Q: What are the two sequences?

A: The target is a WXG100 family type VII secretion target from Nocardiaceae: MRKQMTQSRCAYRFSTLSESEAEFAVELDGLQTLATRLDGLIESIDRNVAELSAQAASVRSYWTGEAADAYTERHLAWHAAVSELTDEIFNVQARLRNAHHQYSDAVATNLRMLGRG

The starting binder is an antibody Fv: VH: EVQLVESGGGLVQPGGSLRLSCVASGFTFGYYQLNWVRQAPGKGLEWLSYILELGSRKYYADSVKGRFTISRDNAKNSMYLQMNSLRAEDTAVYYCVRKKRYFGLGIYINYFDSWGQGTLVTVSS VL: DIVMTQSPLSLPVTPGEPASISCRSSQSLYFSVKAYLDWYLQKPGQSPQLLIYLASNRASGVPDRFSGSGSGTDFTLKISRVEAEDVGVYYCMQSFDLPTFGQGTRLEIK

Co-folded model of the target and the binder:
């Protein structure tokens, strides 16, 4: 711990900032957890899209005609819908990344101000 | 073989308009997001825009927002860039670029795996 | 927009010697366990090709003499032994938000 005069004013500042830091840390932890779960969801979706698209391409290498064209049209529609969903999830995650960044900067700024003063 | 062929570049006066085209072959066009990237002579790369598979969402760099419009016609395996209110700083080679989907990471990685040869746009009096 | 700053902008290197290129972002590119920073090489007369994605992962077909490191705002591309085929312009690019490229670093053989 620091010296008496510095400790007294620093203890007050540390205590106040510690409570603020704990609130920021809890919000940062919550944002981190949500972003991590969204990463897992996006990765699962991307694997499934990649696997199904590969199977669709393989089937089309030997299957032709009107029914095969209809199948391709339906698969493209499905792929586009999933792509829109993942784009929305990415946009949500981008907002979470930006919010996390802003909170992290605010915490770092408060720590620098505290260290200075 | 994946191919992207840009066209429509040329000389245009400031304030003018130009429409670039990109024709794709060798892959199923509707499965891919597409991008425009430019490179001014002697300068670095600048990402400009991308468009989702069906054109439902479109994104632009601040430098071109409001002046450029990306579009696609999947029936023609084609993507377009309508450029309005052109400025001298828009002089560049313009590339059509495909985004590769990486297993498990594709949505977060702007992995540009296929680039066209580019088309030159010169904005000069 | 996230500004990407590369240094040096010109890098003459003797063949067989190491090279190092720095990239700095105007804000952190690190989130969760990922650093959203990629490296591209544009060889003379060619289109850009991906070297490194997510700060440290080599793209398919990239020799292991290329390595990437860094997190937050400071990133480095290293070439352990420069070869003649490595000449070109190296770009960092962030994908934390809408993409932006660094200015490029021209690597040349002395």
């Amino acid at each position: 711990m620091r010296k008496q005069m510095t400790q007294s004013r620093c203890a007050y500042r540390f205590s106040t900032l510690s409570e603020s830091e704990a609130e920021f840390a809890v919000e940062l932890d919550g944002l981190q957890t949500l972003a991590t779960r969204l990463d897992g969801l996006i990765e699962s979706i991307d694997r499934n899209v990649a696997e199904l698209s590969a199977q669709a391409a393989s089937v089309r290498s030997y299957w032709t005609g009107e029914a095969a064209d209809a199948y391709t049209e339906r698969h493209l529609a499905w792929h586009a819908a999933v792509s829109e969903l993942t784009d929305e999830i990415f946009n949500v995650q981008a907002r979470l990344r930006n919010a996390h960044h802003q909170y992290s900067d605010a915490v770092a700024t408060n720590l620098r101000m505290l260290g200075r003063g | 073989e994946v191919q992207l062929v840009e066209s429509g570049g040329g000389l245009v006066q400031p304030g003018g308009s130009l429409r670039l085209s990109c024709v794709a072959s060798g892959f199923t066009f509707g499965y891919y997001q597409l991008n425009w990237v430019r490179q001014a002579p002697g300068k670095g790369l600048e990402w400009l825009s991308y468009i989702l598979e069906l054109g439902s969402r479109k994104y632009y760099a601040d430098s071109v927002k409001g002046r450029f419009t990306i579009s696609r016609d999947n029936a023609k395996n084609s993507m377009y860039l309508q450029m309005n209110s052109l400025r001298a700083e828009d002089t560049a080679v313009y590339y059509c670029v495909r985004k590769k989907r990486y297993f498990g990471l594709g949505i977060y990685i702007n992995y540009f795996d296929s680039w066209g040869q580019g088309t030159l746009v010169t904005v000069s009096s | 927009d996230i500004v990407m700053t590369q240094s040096p902008l010109s890098l003459p290197v003797t063949p067989g010697e190491p090279a190092s290129i720095s990239c700095r972002s105007s804000q952190s590119l690190y989130f969760s366990v990922k650093a959203y920073l990629d490296w591209y090489l544009q060889k003379p007369g060619q289109s850009p090709q991906l070297l490194i994605y997510l700060a440290s992962n080599r793209a398919s077909g990239v020799p292991d003499r290329f390595s990437g490191s860094g997190s937050g705002t400071d990133f480095t591309l290293k070439i352990s032994r420069v070869e003649a085929e490595d000449v070109g312009v190296y770009y960092c690019m962030q994908s934390f938000d809408l993409p932006t490229f660094g200015q490029g670093t021209r690597l040349e053989i002395k």

Its heavy and light chains are HC and LC, each numbered sequentially. Every structure and outcome here is predicted, so the effects on binding are plausible estimates rather than measurements.

Q: What is the site like?

A: It is helical and largely acidic. The HC loops face target Glu84, Asp87 and Glu88, with HC CDR3 reaching toward Asp46 and the hydrophobic Ile42 and Phe90. The LC meets target Asp39, Glu43 and a stretch around Arg97.

Q: How does LC K34R fare in the first round?

A: It comes out ahead in the prediction and becomes the baseline. LC Lys34, in CDR1, forms salt bridges with target Asp39 and Glu43, whereas arginine pairs only with Asp39. Its flat guanidinium group may fit that carboxylate better, though the contacts alone do not explain the gain.

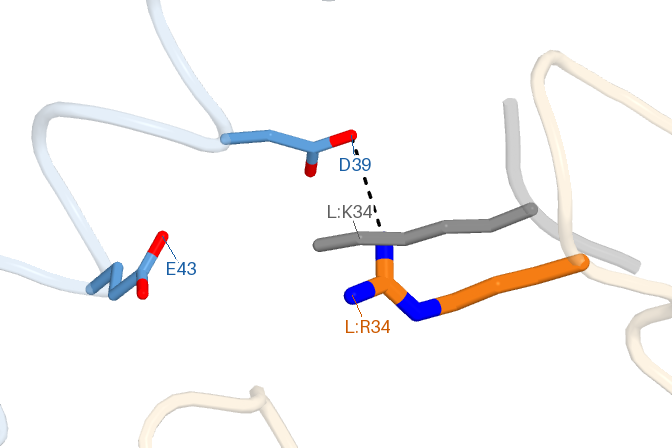
LC K34R is shown with target Asp39 and Glu43, with the old side chain gray, the new one orange and target residues blue. The close-ups each come from a single predicted structure, whose polar contacts are dashed; a bond that most other predictions lack is treated as absent in the text.

Q: What about HC E53P + LC S32A?

A: The pair ranks better, and both edits join the baseline. HC Glu53, in CDR2, hydrogen-bonds to target Ser83 but puts a negative charge near Glu84 and Asp87. Proline gives up that bond and the charge while still resting against Ser83 and Glu84. LC position 32 only grazes the target with either residue.

Elsewhere, HC Tyr31 gains a hydrogen bond to target His79, HC Arg101 settles against Phe90, and the LC Ser95 backbone bonds to Arg97, while HC Gly104 and Gly106 lose their backbone bonds to Asp46. Relief of charge repulsion is a plausible cause, but neither edit is tested alone.

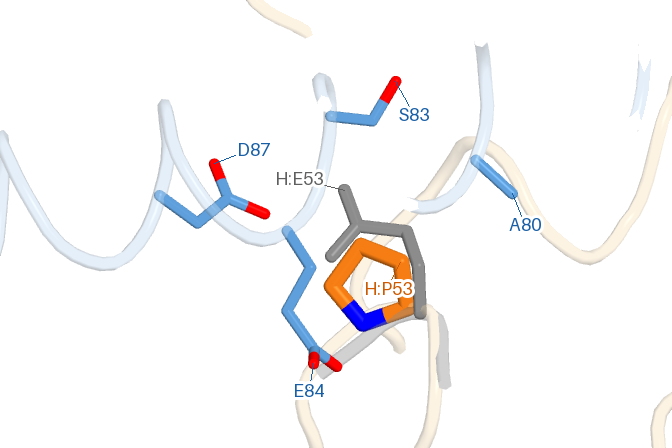
HC E53P is shown with target Ala80, Ser83, Glu84 and Asp87.

Q: What does HC L52T do?

A: It is predicted to be neutral, so the baseline stands. HC Leu52 lies against target Glu84, Asp87 and Glu88. The smaller, polar threonine hydrogen-bonds to Glu84 and still touches Asp87. Target Asp87 also gains a hydrogen bond from HC Gln33 but loses a salt bridge with HC Arg101, so the changes may cancel.

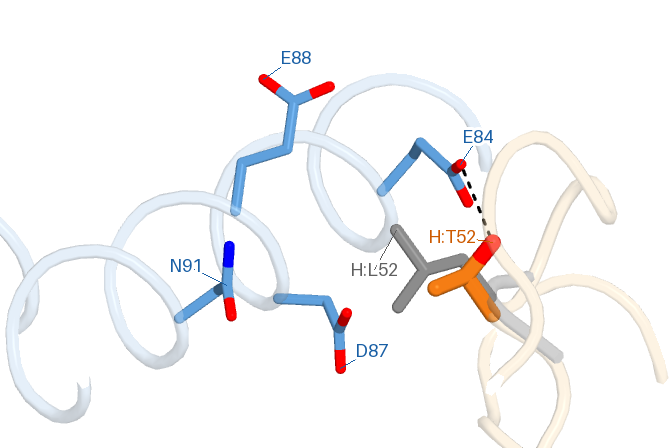
HC L52T is shown with target Glu84, Asp87, Glu88 and Asn91.

Q: And HC Y31W + HC L54F + HC Y59R?

A: This set is expected to hurt and is dropped. In CDR1, HC Trp31 covers the same target residues as tyrosine, but swaps the hydrogen bond to His79 for one to the Leu76 backbone. HC Phe54 repeats leucine's contacts with target Ala80, Ala81 and Glu84. HC Arg59 finds no lasting partner, whereas tyrosine bonds to target Asn91, and HC Tyr50 loses its bond to Asn91 too. Those losses may matter, but the blame cannot be assigned to one edit.

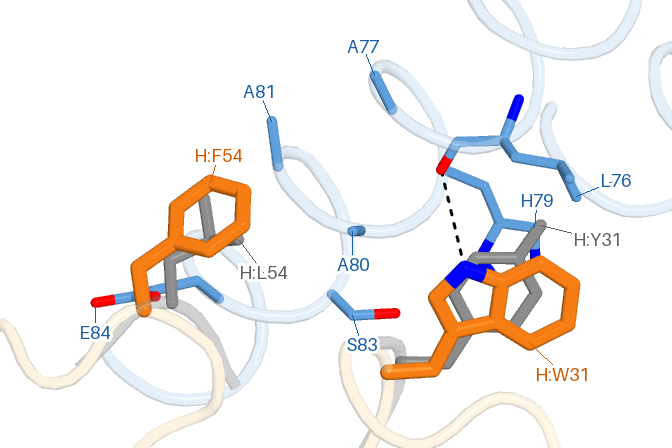
HC Y31W + HC L54F is shown with target residues including Leu76, His79, Ala80 and Glu84.

Q: How does HC L52T + HC N110L + LC A59F compare?

A: The predicted effect is positive, and all three enter the baseline. HC Thr52 again bonds to target Glu84, with the same exchange of partners at Asp87. In CDR3, HC position 110 touches target Phe90 before and after, but leucine is a more natural neighbor for an aromatic ring than asparagine. LC position 59, in CDR2, has no stable target contact either way. Nearby, HC Ile107 comes to rest on target Asp39, while HC Tyr50 lets go of Asn91.

Since HC L52T alone is neutral, the gain probably needs at least one of the other edits. HC Leu110 offers the clearest rationale, but is not isolated.

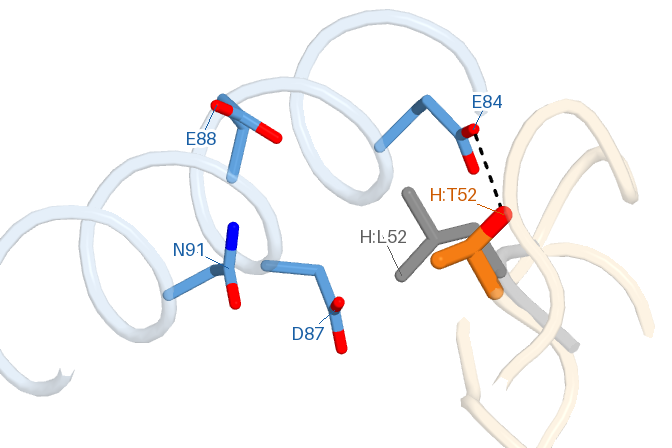
HC L52T is shown with target Glu84, Asp87, Glu88 and Asn91.

Q: What happens with LC F96Y?

A: It ranks about level and is not kept. Both residues, in LC CDR3, bond to target Arg97 through their backbone and lie against Arg97 and His101. Tyrosine adds a hydrogen bond to the Arg97 backbone but loses contact with Asn98, apparently an even trade.

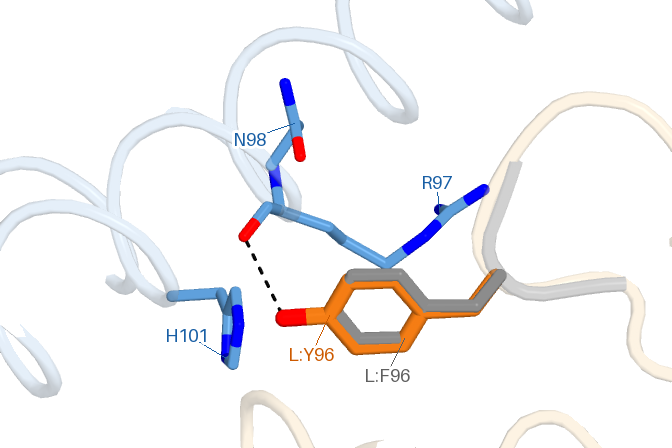
LC F96Y is shown with target Arg97, Asn98 and His101.

Q: What of HC R57P + HC F103T + LC Y36E?

A: It comes out far behind in the prediction and is discarded. In the baseline, HC Arg57 forms salt bridges with target Asp87 and Glu88, HC Phe103 leans on Glu43, and LC Tyr36 lies against Arg97. The variant cannot be placed reliably on the target, so its contacts are unknown. Removing a complementary charge and two aromatic rings at once may be too much, though their separate costs are unclear.

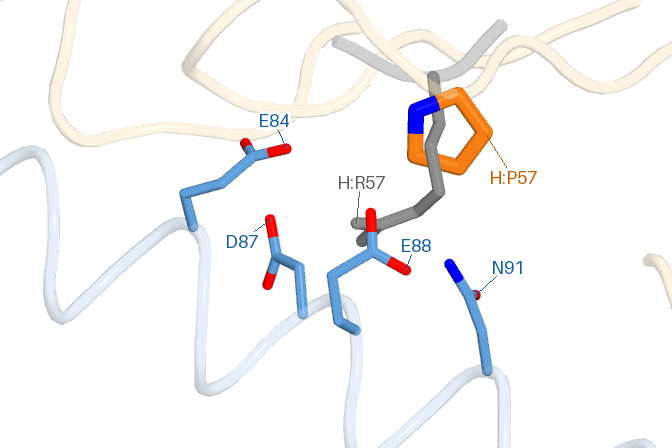
HC R57P is shown with target Glu84, Asp87, Glu88 and Asn91.

Q: Where does HC G30A + HC I107K land?

A: The predicted effect is negligible, and neither edit is kept. HC position 30 only skims target Ala80 and Ser83 as glycine or alanine. HC Lys107 turns isoleucine's contact with target Asp39 into a salt bridge. That aspartate already pairs with LC Arg34, which may limit the value of another positive charge.

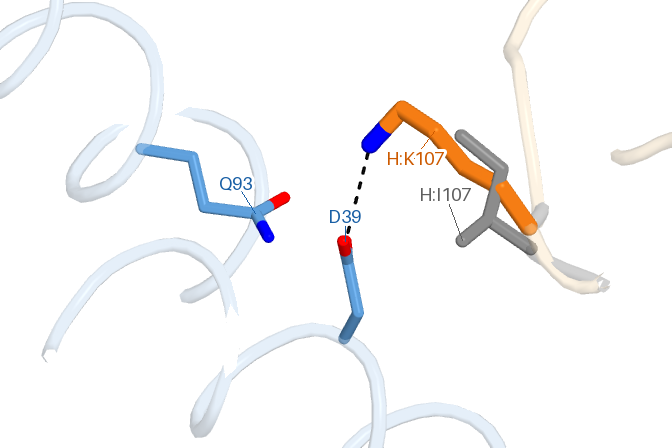
HC I107K is shown with target Asp39 and Gln93.

Q: And HC G30A + LC F96Y?

A: The ranking hardly moves, so the baseline stays. HC Ala30 remains at the fringe, and LC Tyr96 again trades contact with target Asn98 for a bond to the Arg97 backbone. LC Ala32 also draws closer to target Gln32, without evident benefit.

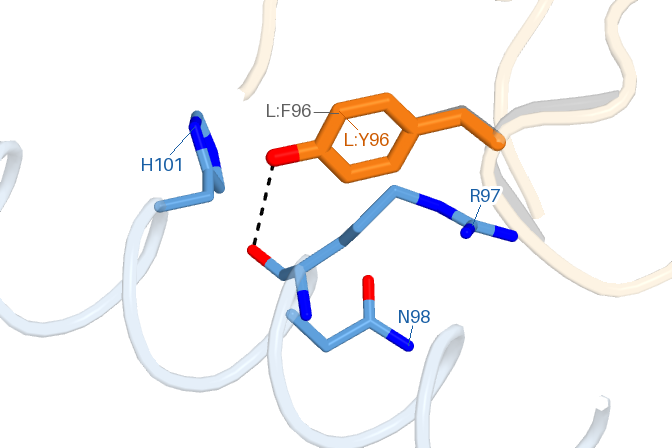
LC F96Y is shown with target Arg97, Asn98 and His101.

Q: What does HC I107K do alone?

A: It is predicted to be neutral and is left out. Isoleucine's contact with target Asp39 goes, and here lysine makes no persistent contact. The salt bridge from the earlier round therefore looks optional, as does the isoleucine contact.

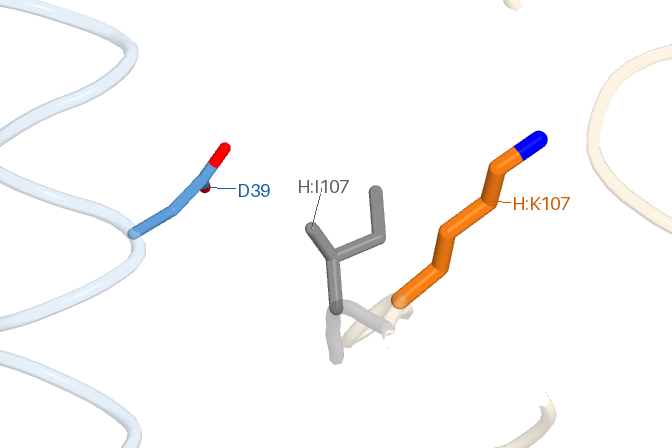
HC I107K is shown with target Asp39.

Q: How about HC S56A?

A: It is expected to neither help nor hurt, and serine stays. HC Ser56 hydrogen-bonds to target Glu84 through both side chain and backbone, while alanine simply rests against it. Glu84 has other partners in this loop, which may explain the tolerance.

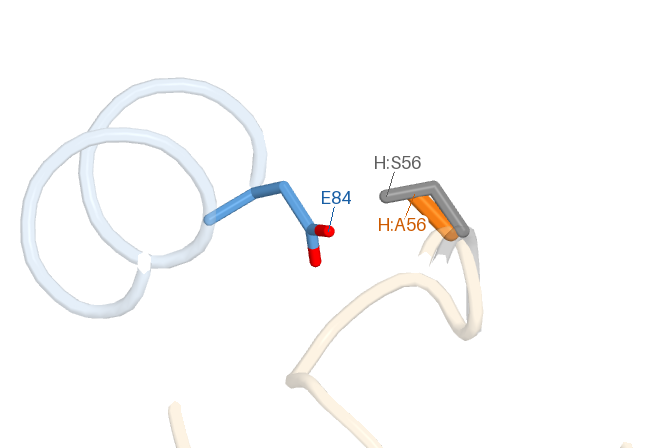
HC S56A is shown with target Glu84.

Q: What comes of HC Y31T + LC F31Q + LC A32S?

A: This combination ranks far worse and is set aside. HC Tyr31 bonds to target His79 and covers His79 and Ala80, but the short threonine only brushes that area. LC Phe31 spans target Gln32, Ala35, Arg97 and His100. Glutamine instead sits against Phe90 and Gln93, bonding to Arg97 and the Phe90 backbone. LC position 32, back to serine, stays peripheral.

The binder also shifts on the target, and HC Gln33 and Thr52 lose contact with Asp87. The two rings may hold opposite ends of the interface in place, although the edits are not separated.

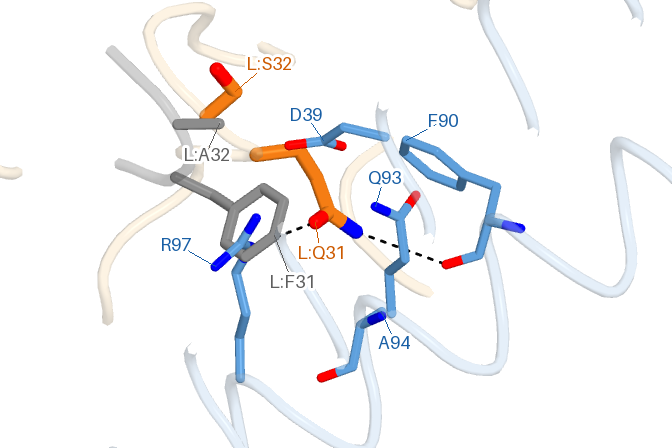
LC F31Q + LC A32S is shown with target Asp39, Phe90, Gln93, Ala94 and Arg97, with the old binder laid onto the new pose.

Q: What is the outcome for HC I109T?

A: It comes out even in the prediction and is not adopted. Both side chains only just reach target Phe90, so there is probably little packing to lose. HC Arg57 ends up near the likewise positive target Arg95, at no apparent net cost.

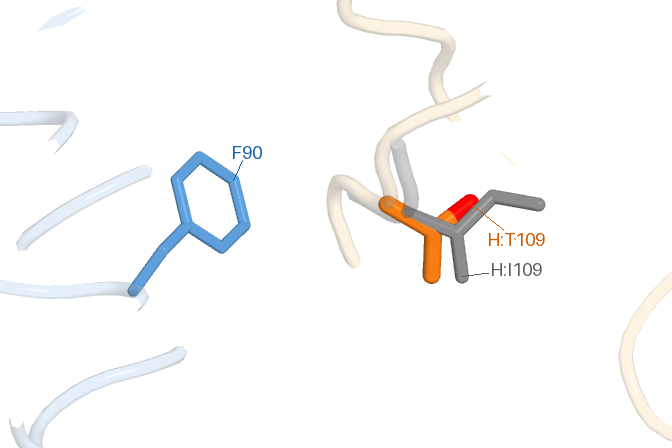
HC I109T is shown with target Phe90.

Q: And LC S95G?

A: The prediction is essentially unchanged, and the baseline holds. LC position 95 bonds to target Arg97 through its backbone, which glycine can do as well as serine.

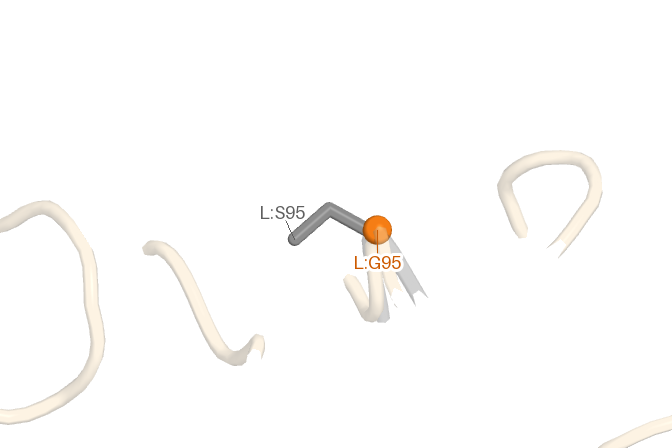
LC S95G is shown, with no target residue close enough to be drawn.

Q: Which design is best overall?

A: It is the baseline from round five, carrying HC L52T + HC E53P + HC N110L + LC S32A + LC K34R + LC A59F. It ranks far better than the start, and its interface is predicted with confidence.

Its sequence is: VH: EVQLVESGGGLVQPGGSLRLSCVASGFTFGYYQLNWVRQAPGKGLEWLSYITPLGSRKYYADSVKGRFTISRDNAKNSMYLQMNSLRAEDTAVYYCVRKKRYFGLGIYILYFDSWGQGTLVTVSS VL: DIVMTQSPLSLPVTPGEPASISCRSSQSLYFAVRAYLDWYLQKPGQSPQLLIYLASNRFSGVPDRFSGSGSGTDFTLKISRVEAEDVGVYYCMQSFDLPTFGQGTRLEIK

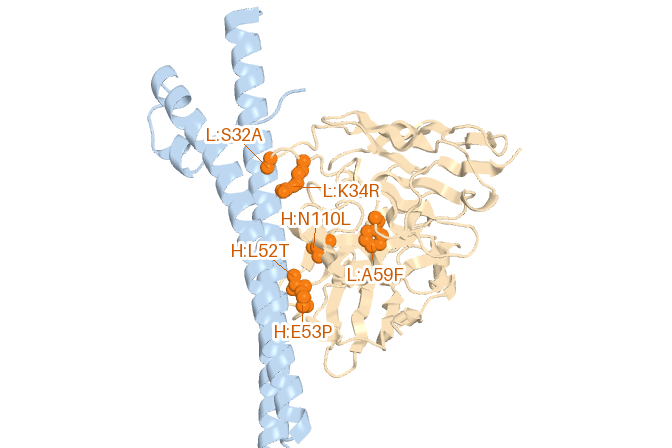
The final complex is shown with the target pale blue, the binder pale orange and side chains that differ from the start as orange spheres.

Q: What does this target want from a binder?

A: The predictions favor positive or neutral side chains opposite its acidic patches. Arginine is preferred to lysine at LC 34, facing target Asp39, while HC Arg57 pairs with Asp87 and Glu88, and HC Arg101 with Asp46. Uncharged HC Pro53 sits beside target Glu84, and HC Tyr108 and Leu110 give Phe90 hydrophobic partners.

They also favor keeping rings at HC 31, over target His79, and at LC 31, 36 and 96, around Arg97, along with HC Tyr59 at Asn91 and HC Phe103 at Glu43. Much of this evidence comes from grouped edits. HC 30, 52, 56, 107 and 109 and LC 95 tolerate the substitutions tried.

The things to avoid appear to be negative charge near target Glu84 and Asp87, and stripping out several aromatic or charged contacts together. An extra hydrogen bond or salt bridge does not by itself promise stronger predicted binding.